Designing an antibody Fv against HrpF

Target, HrpF protein (residues written without a prefix): MSIAQISLPKGVGPHAEKLFDAITQASNADELNRAGGKAEGFVLGLESTKAIKSQVAESLYVAYDDAASQRAAELA

Starting Fv (H: marks the heavy chain and L: the light, each numbered sequentially): VH: QITLKESGPTLVKPTQTLTLTCTVSGFSVAGMIANWIRQPPGKALEWLGVIYWDGDKYYNAAFMSRLTITKDNSKNQVVLTMNNMDPVDTATYYCARSSLFPRHPLLYYWGQGTLVTVSS VL: DIQMTQSPSSLSASVGDRVTITCKASQDISNRLAWYQQKPGKAPKLLIYDASRRRTGVPDRFSGSGYGTDFTFTISSLQPEDIATYFCQQYYSLPWTFGQGTKLEIK

In silico complex, binder last:
Amino acid sequence: MSIAQISLPKGVGPHAEKLFDAITQASNADELNRAGGKAEGFVLGLESTKAIKSQVAESLYVAYDDAASQRAAELA
Amino acid sequence: QITLKESGPTLVKPTQTLTLTCTVSGFSVAGMIANWIRQPPGKALEWLGVIYWDGDKYYNAAFMSRLTITKDNSKNQVVLTMNNMDPVDTATYYCARSSLFPRHPLLYYWGQGTLVTVSS
Amino acid sequence: DIQMTQSPSSLSASVGDRVTITCKASQDISNRLAWYQQKPGKAPKLLIYDASRRRTGVPDRFSGSGYGTDFTFTISSLQPEDIATYFCQQYYSLPWTFGQGTKLEIK
């Protein structure tokens, strides 16, 4: 699953994808937790500065959370 | 479509051990952060504990001496075990999935709940 | 443990009324507060998180505000389908704790 379908402000998309890839490619629990935390902080920053609306922020949270949960299952 | 369903309803006698299962569909339990919460009749929700996807567990201190939360990946289930049940433990018990995000441990997905009655 | 105290415990209002429910934390919890709606026989449903942020799909008439210890939940124009019990929950520190709830009825 990718976040490419989520409409993001210009310039934000590449960063959002980089964070997504870090989650899906994490090799152990510590890497996954760090990647998840970075993605969470990114979305919080975008929402808090009103660069994205709350609906977009939730879509990102859900996408990152689903990716993290899927990767966690693979590492288990 | 993710669904959670608690086993039961259950009638147990005082001092007996309660075992509840939460069967998860549409999502792998192995990657899930799973919570158990209960609601005594007419009272506030009480958070019981959580098991993280990496196996770490945290229990509410009020229950930790008699509470165990585990996963059964082969059946895609989360399991609650609570020893030494008492009539005051009569409640609706819920399993719920929270997000993996440390600052937003929000309970997005809830089971329908199951009534546990503890009486002689 | 952080205690969450809601008021009022019950409330009766007419369709179209503005409804306000308050929640007070026994210590500073920043904005780490959620509001849930629970209909009889059903599990709670998350409406508001971080004190003021609506979950996707939640109607605009629901809002929240507050920071620190004092939090407010508002329904700007009450609808018949809003009959429910409403709970606050803190997620600042374990154990997660909930307010006792406010039962909302239509008169």

Every structure and binding outcome described here came from computational prediction, and none was measured.

1. H:R103K, in CDR-H3, left predicted affinity essentially unchanged. Arginine made a backbone hydrogen bond with the target's E40, and lysine kept both that bond and the positive charge. The edit apparently altered little that the target encountered, and the starting design remained the parent.

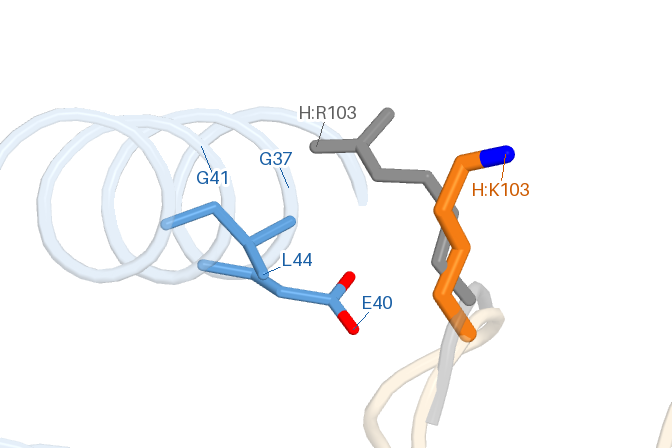
H:R103K beside G37, E40, G41 and L44, with the old side chain in gray, the new one in orange and target residues in blue. Each close-up shows one of several predicted models, with close polar atoms joined by dashes; the discussion ignores those that don't recur across predictions.

2. L:T56R, in CDR-L2, ranked level with the parent. Threonine made both backbone and side-chain hydrogen bonds with E58. Arginine kept the backbone bond, lay against Q55 and E58, and hydrogen-bonded to S59. The new contacts may simply have offset the lost hydroxyl bond, and the edit was not kept.

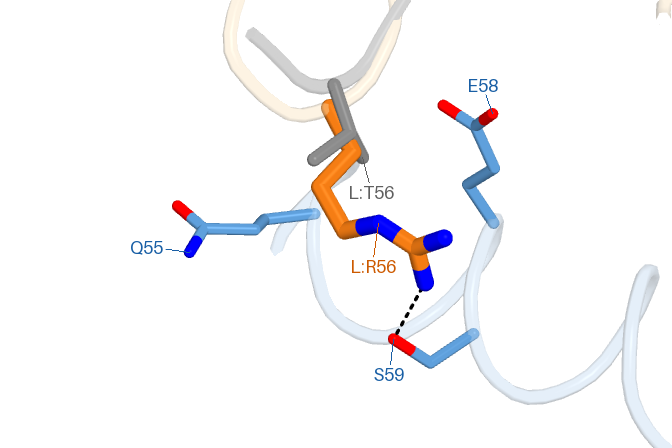
L:T56R with target residues Q55, E58 and S59.

3. H:R103S made no appreciable difference to predicted binding. Serine hydrogen-bonded to E40 in place of the earlier backbone bond, while H:G31 lost its backbone bond with S69. A long, positive side chain therefore seemed unnecessary here, despite the acidic neighbor. The parent was retained.

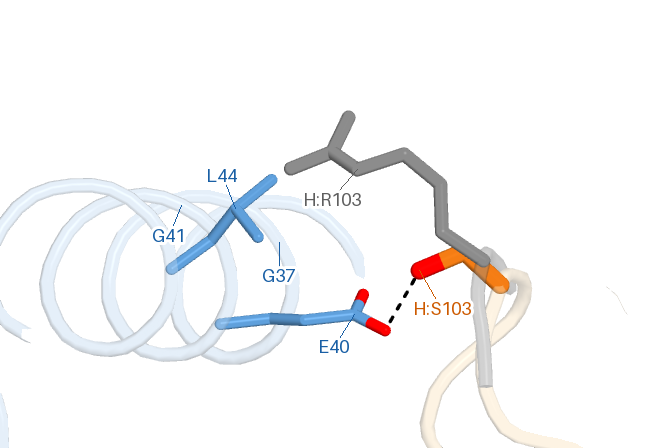
H:R103S with target residues G37, E40, G41 and L44.

4. L:R53E, a charge reversal in CDR-L2, ranked about the same as the parent. Arginine had rested against E47 and formed a salt bridge with it. Glutamate put a negative charge near that acid but found a hydrogen bond to S54. The new bond may have offered some compensation, although the contacts did not fully explain the tolerance. The edit was set aside.

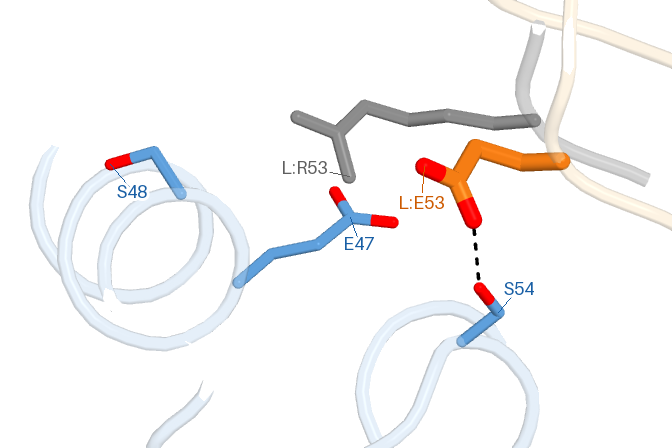
L:R53E with target residues E47, S48 and S54.

5. H:R97Y, at the base of CDR-H3, was predicted to diminish binding. Arginine had formed salt bridges with D65 and D66 and a hydrogen bond with S69. The variant could not be placed reliably on the target, so tyrosine's contacts were unknown. Replacing a flexible cation with a neutral ring beside an acidic patch was a plausible cause, and arginine stayed.

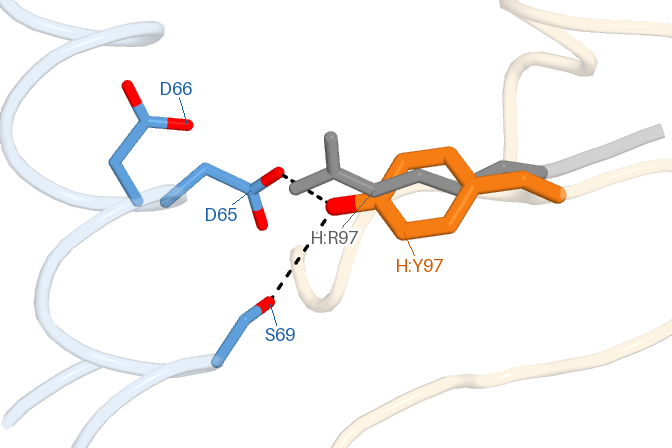
H:R97Y with target residues D65, D66 and S69.

6. With H:D54I, in CDR-H2, predicted affinity held steady. Aspartate had no consistent contact with the target, and isoleucine only grazed A29. The bond between H:G31 and S69 was also lost. This position probably lay too far toward the rim for a hydrophobic side chain to become usefully buried, and the parent stood.

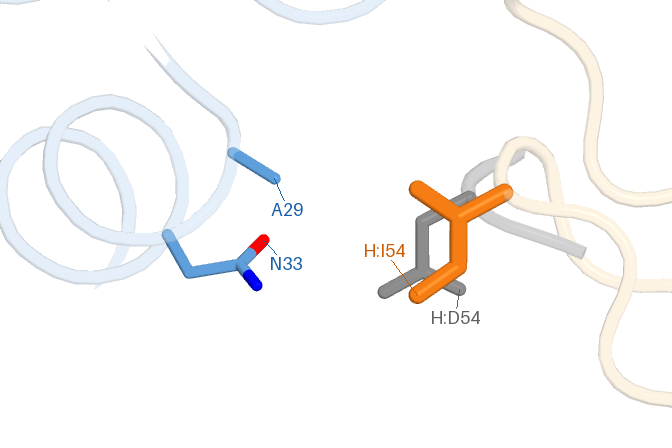
H:D54I with target residues A29 and N33.

7. H:L100Q, in CDR-H3, ranked neither better nor worse. Leucine made a backbone hydrogen bond with D65 and sat against A68 and S69. Glutamine preserved these contacts, leaned on D65 and added a hydrogen bond to S69, while H:G31 lost its own bond to that serine. One polar contact may have been traded for another. Leucine was retained.

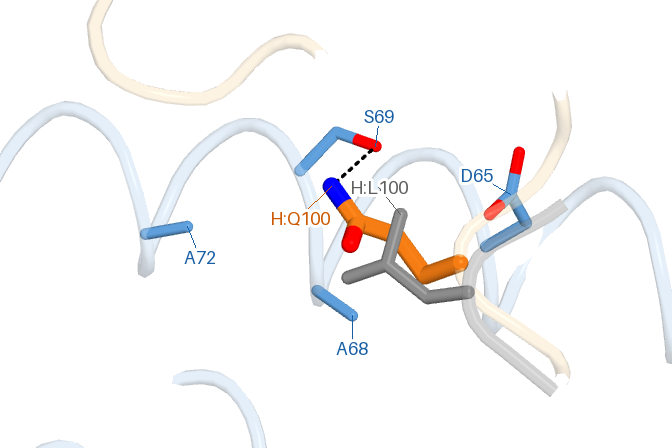
H:L100Q with target residues D65, A68, S69 and A72.

8. H:P102H, in CDR-H3, had little effect on predicted binding. Proline and histidine each made only glancing contact with E40, and the variant lacked the bond from H:G31 to S69. The larger, polar ring apparently found no useful partner, and it was not carried forward.

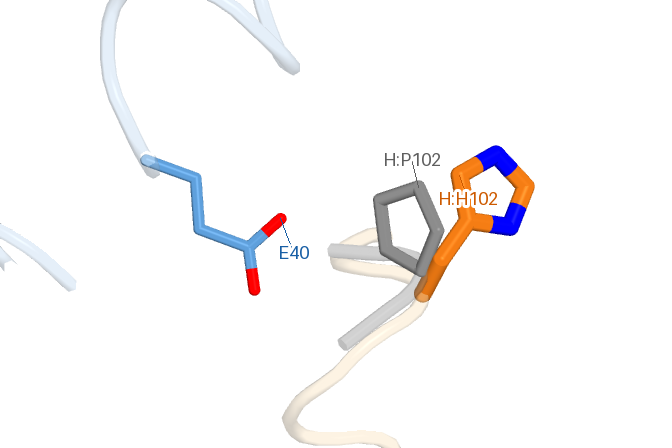
H:P102H with target residue E40.

9. L:T56K left the ranking where it was. Lysine preserved the backbone hydrogen bond with E58, gave up threonine's side-chain bond and formed no salt bridge. Together with L:T56R, this suggested that side-chain identity mattered little while the backbone bond persisted. Threonine stayed.

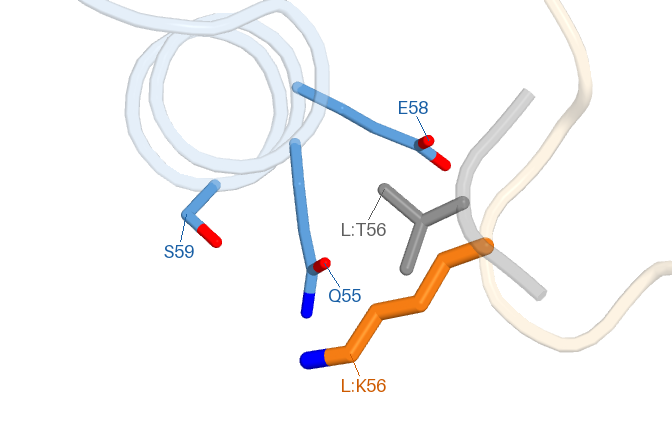
L:T56K with target residues Q55, E58 and S59.

10. H:S99N, in CDR-H3, produced no clear shift in predicted affinity. Serine only brushed D65, whereas the larger asparagine settled against it. Closer contact alone was evidently insufficient, perhaps because the amide gained no hydrogen bond to the target to repay the cost of shedding water. The starting design was still the parent.

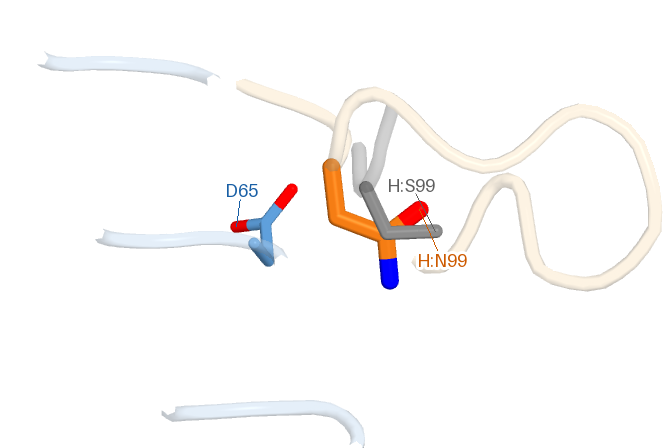
H:S99N with target residue D65.

11. H:Y108R, in CDR-H3, increased predicted affinity. Tyrosine had scarcely reached E58, but arginine formed a salt bridge with it, and the framework residue L:Y49 gained a hydrogen bond to the same glutamate. Elsewhere, H:A30 lost contact with A73, H:G31 lost its bond with S69, and H:R97 lost its salt bridge with D65. Surrounding the E58 carboxylate with a complementary charge and another hydrogen-bond donor appeared to outweigh those losses. This variant became the parent.

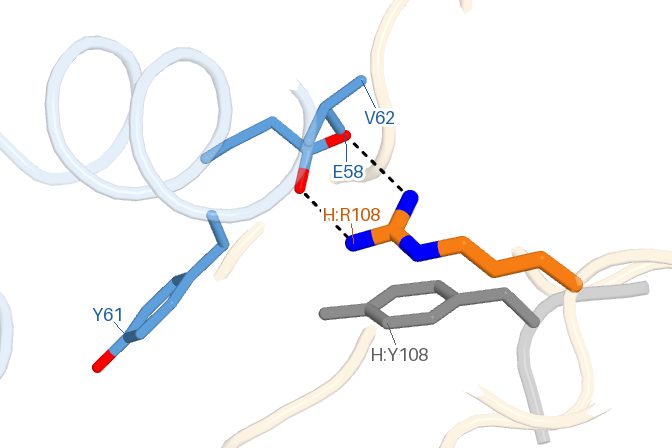
H:Y108R with target residues E58, Y61 and V62.

12. H:S99T was predicted to boost binding over the new parent. Threonine fitted against D65, which serine had only skimmed, and L:T56 gained closer contact with E58. Asparagine had also reached D65 without benefit, so threonine's compact, branched shape may have mattered, perhaps by steadying the loop. The two edits were made in different parents, however, which limited the comparison. H:S99T was carried forward with H:Y108R.

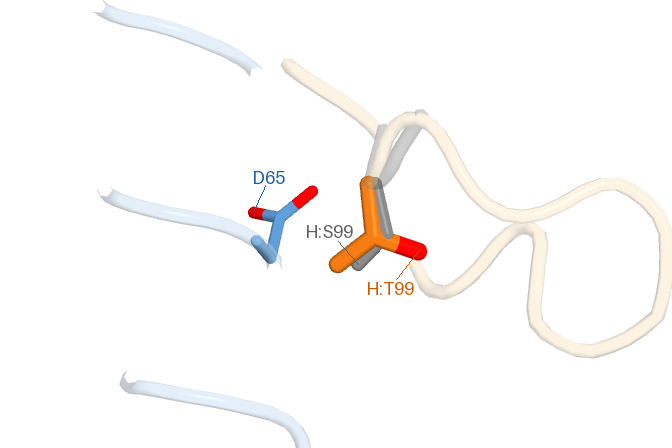
H:S99T with target residue D65.

13. H:R103L ranked on a par with the parent. In this background arginine both lay against E40 and made a backbone hydrogen bond with it, and leucine did the same. Basic, small polar and hydrophobic replacements had now all been tolerated, each with some hydrogen bond to E40, suggesting that charge here contributed little. The edit was not adopted.

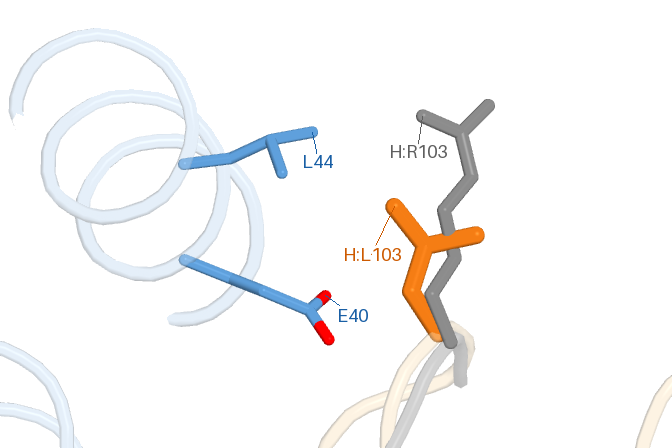
H:R103L with target residues E40 and L44.

14. With H:F101L, in CDR-H3, predicted affinity increased greatly. Leucine occupied the same site as phenylalanine, among G36, E40, Y61, Y64 and D65, and added a backbone hydrogen bond with D65. H:P102 came to rest on G36 and G37, and H:W53 reached L75, although H:L100 lost its contact with S69. Glycines leave a helix surface open to close approach, so the smaller leucine may have let the loop seat more snugly than the rigid aromatic ring allowed. The edit joined the parent.

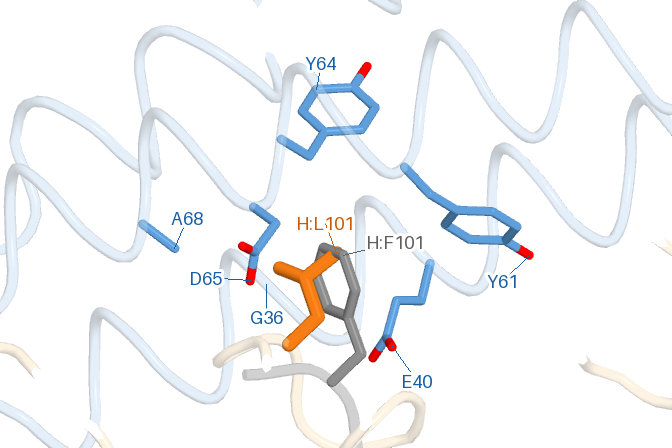
H:F101L with target residues G36, E40, Y61, Y64, D65 and A68.

15. H:H104S, in CDR-H3, decreased predicted affinity. Histidine made backbone and side-chain hydrogen bonds with E40 and nestled against E40 and Y61, whereas serine held no lasting contact. H:L101 and L:Y49 also lost their contacts with Y61, and H:W53 lost L75. The imidazole ring, offering both bulk and hydrogen bonding, probably supported the surrounding interface in a way the short serine could not. Histidine was kept.

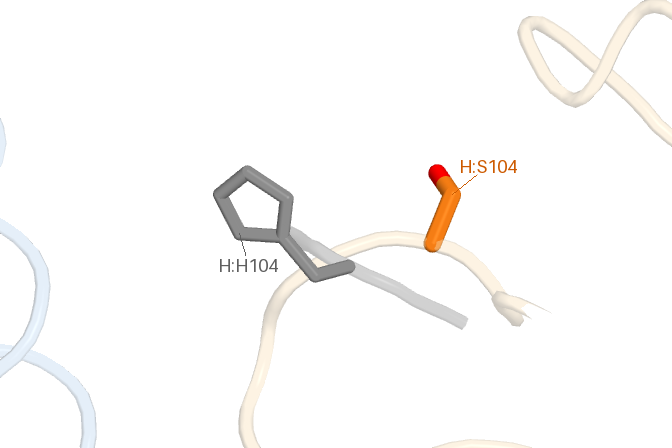
H:H104S with the old binder laid onto the new pose, where no target residue is near enough to be drawn.

16. L:R54Y, in CDR-L2, ranked worse than the parent. Arginine had only marginal contact with Q55 and E58, while tyrosine lay more fully against Q55. These contacts did not explain the decline, though removing a positive charge near E58 may have cost some longer-range attraction. The edit was dropped.

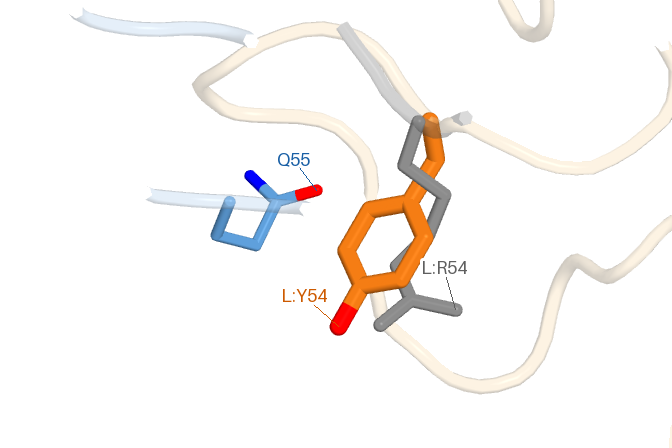
L:R54Y with target residue Q55.

17. L:R53N was predicted to diminish binding. In this parent, arginine formed a salt bridge with E47 and also stretched across A57, E58 and Y61. The shorter asparagine offered only a hydrogen bond to E47. Since L:R53E had earlier removed the salt bridge without penalty, charge alone was an unlikely explanation. The loss of contact with A57, E58 and Y61, which arginine had not made in the starting design, fitted both results better. The parent was unchanged.

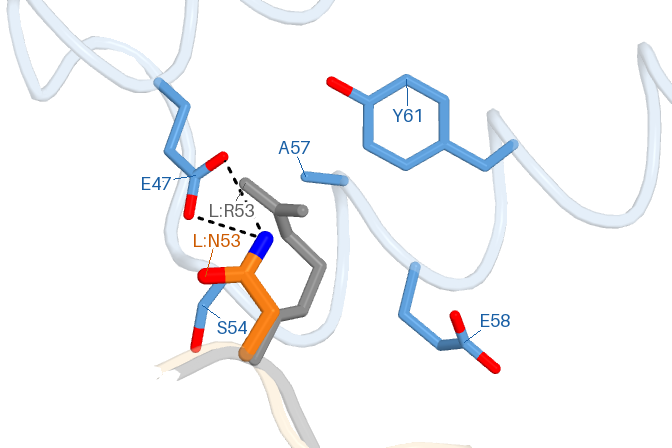
L:R53N with target residues E47, S54, A57, E58 and Y61.

The best design was variant 14, which combined H:Y108R, H:S99T and H:F101L, all in CDR-H3. It ranked far better than the starting Fv, and its interface was predicted with confidence.

Final sequence: VH: QITLKESGPTLVKPTQTLTLTCTVSGFSVAGMIANWIRQPPGKALEWLGVIYWDGDKYYNAAFMSRLTITKDNSKNQVVLTMNNMDPVDTATYYCARSTLLPRHPLLRYWGQGTLVTVSS VL: DIQMTQSPSSLSASVGDRVTITCKASQDISNRLAWYQQKPGKAPKLLIYDASRRRTGVPDRFSGSGYGTDFTFTISSLQPEDIATYFCQQYYSLPWTFGQGTKLEIK

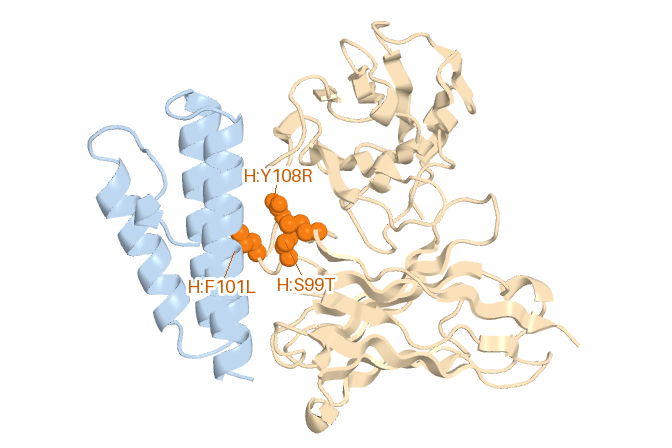
The whole final complex, with the target in pale blue, the binder in pale orange and the side chains that differ from the start as orange spheres.

Against HrpF, the predictions favored a CDR-H3 fitted closely to the helical surface spanning G36 to E40 and Y61 to D65. Leucine served much better than phenylalanine at H:101, threonine was preferred at H:99 beside D65, and histidine at H:104 linked E40 with Y61. H:L100 and H:L101 made backbone hydrogen bonds with D65. H:W53 covered the hydrophobic patch of A29, L32, A72 and L75, although it was never varied.

The predictions also favored arginine where it could engage the target directly: at H:108, paired with E58 and assisted by L:Y49 and L:T56, and at L:53, where its length supplied surface contact as well as a salt bridge to E47. The edits to avoid were tyrosine in place of H:R97 or L:R54, and short, neutral replacements for H:H104 or L:R53 in the final interface. H:103 and L:56 accepted every replacement tried without predicted gain, so merely placing a positive charge near an acidic residue was not enough.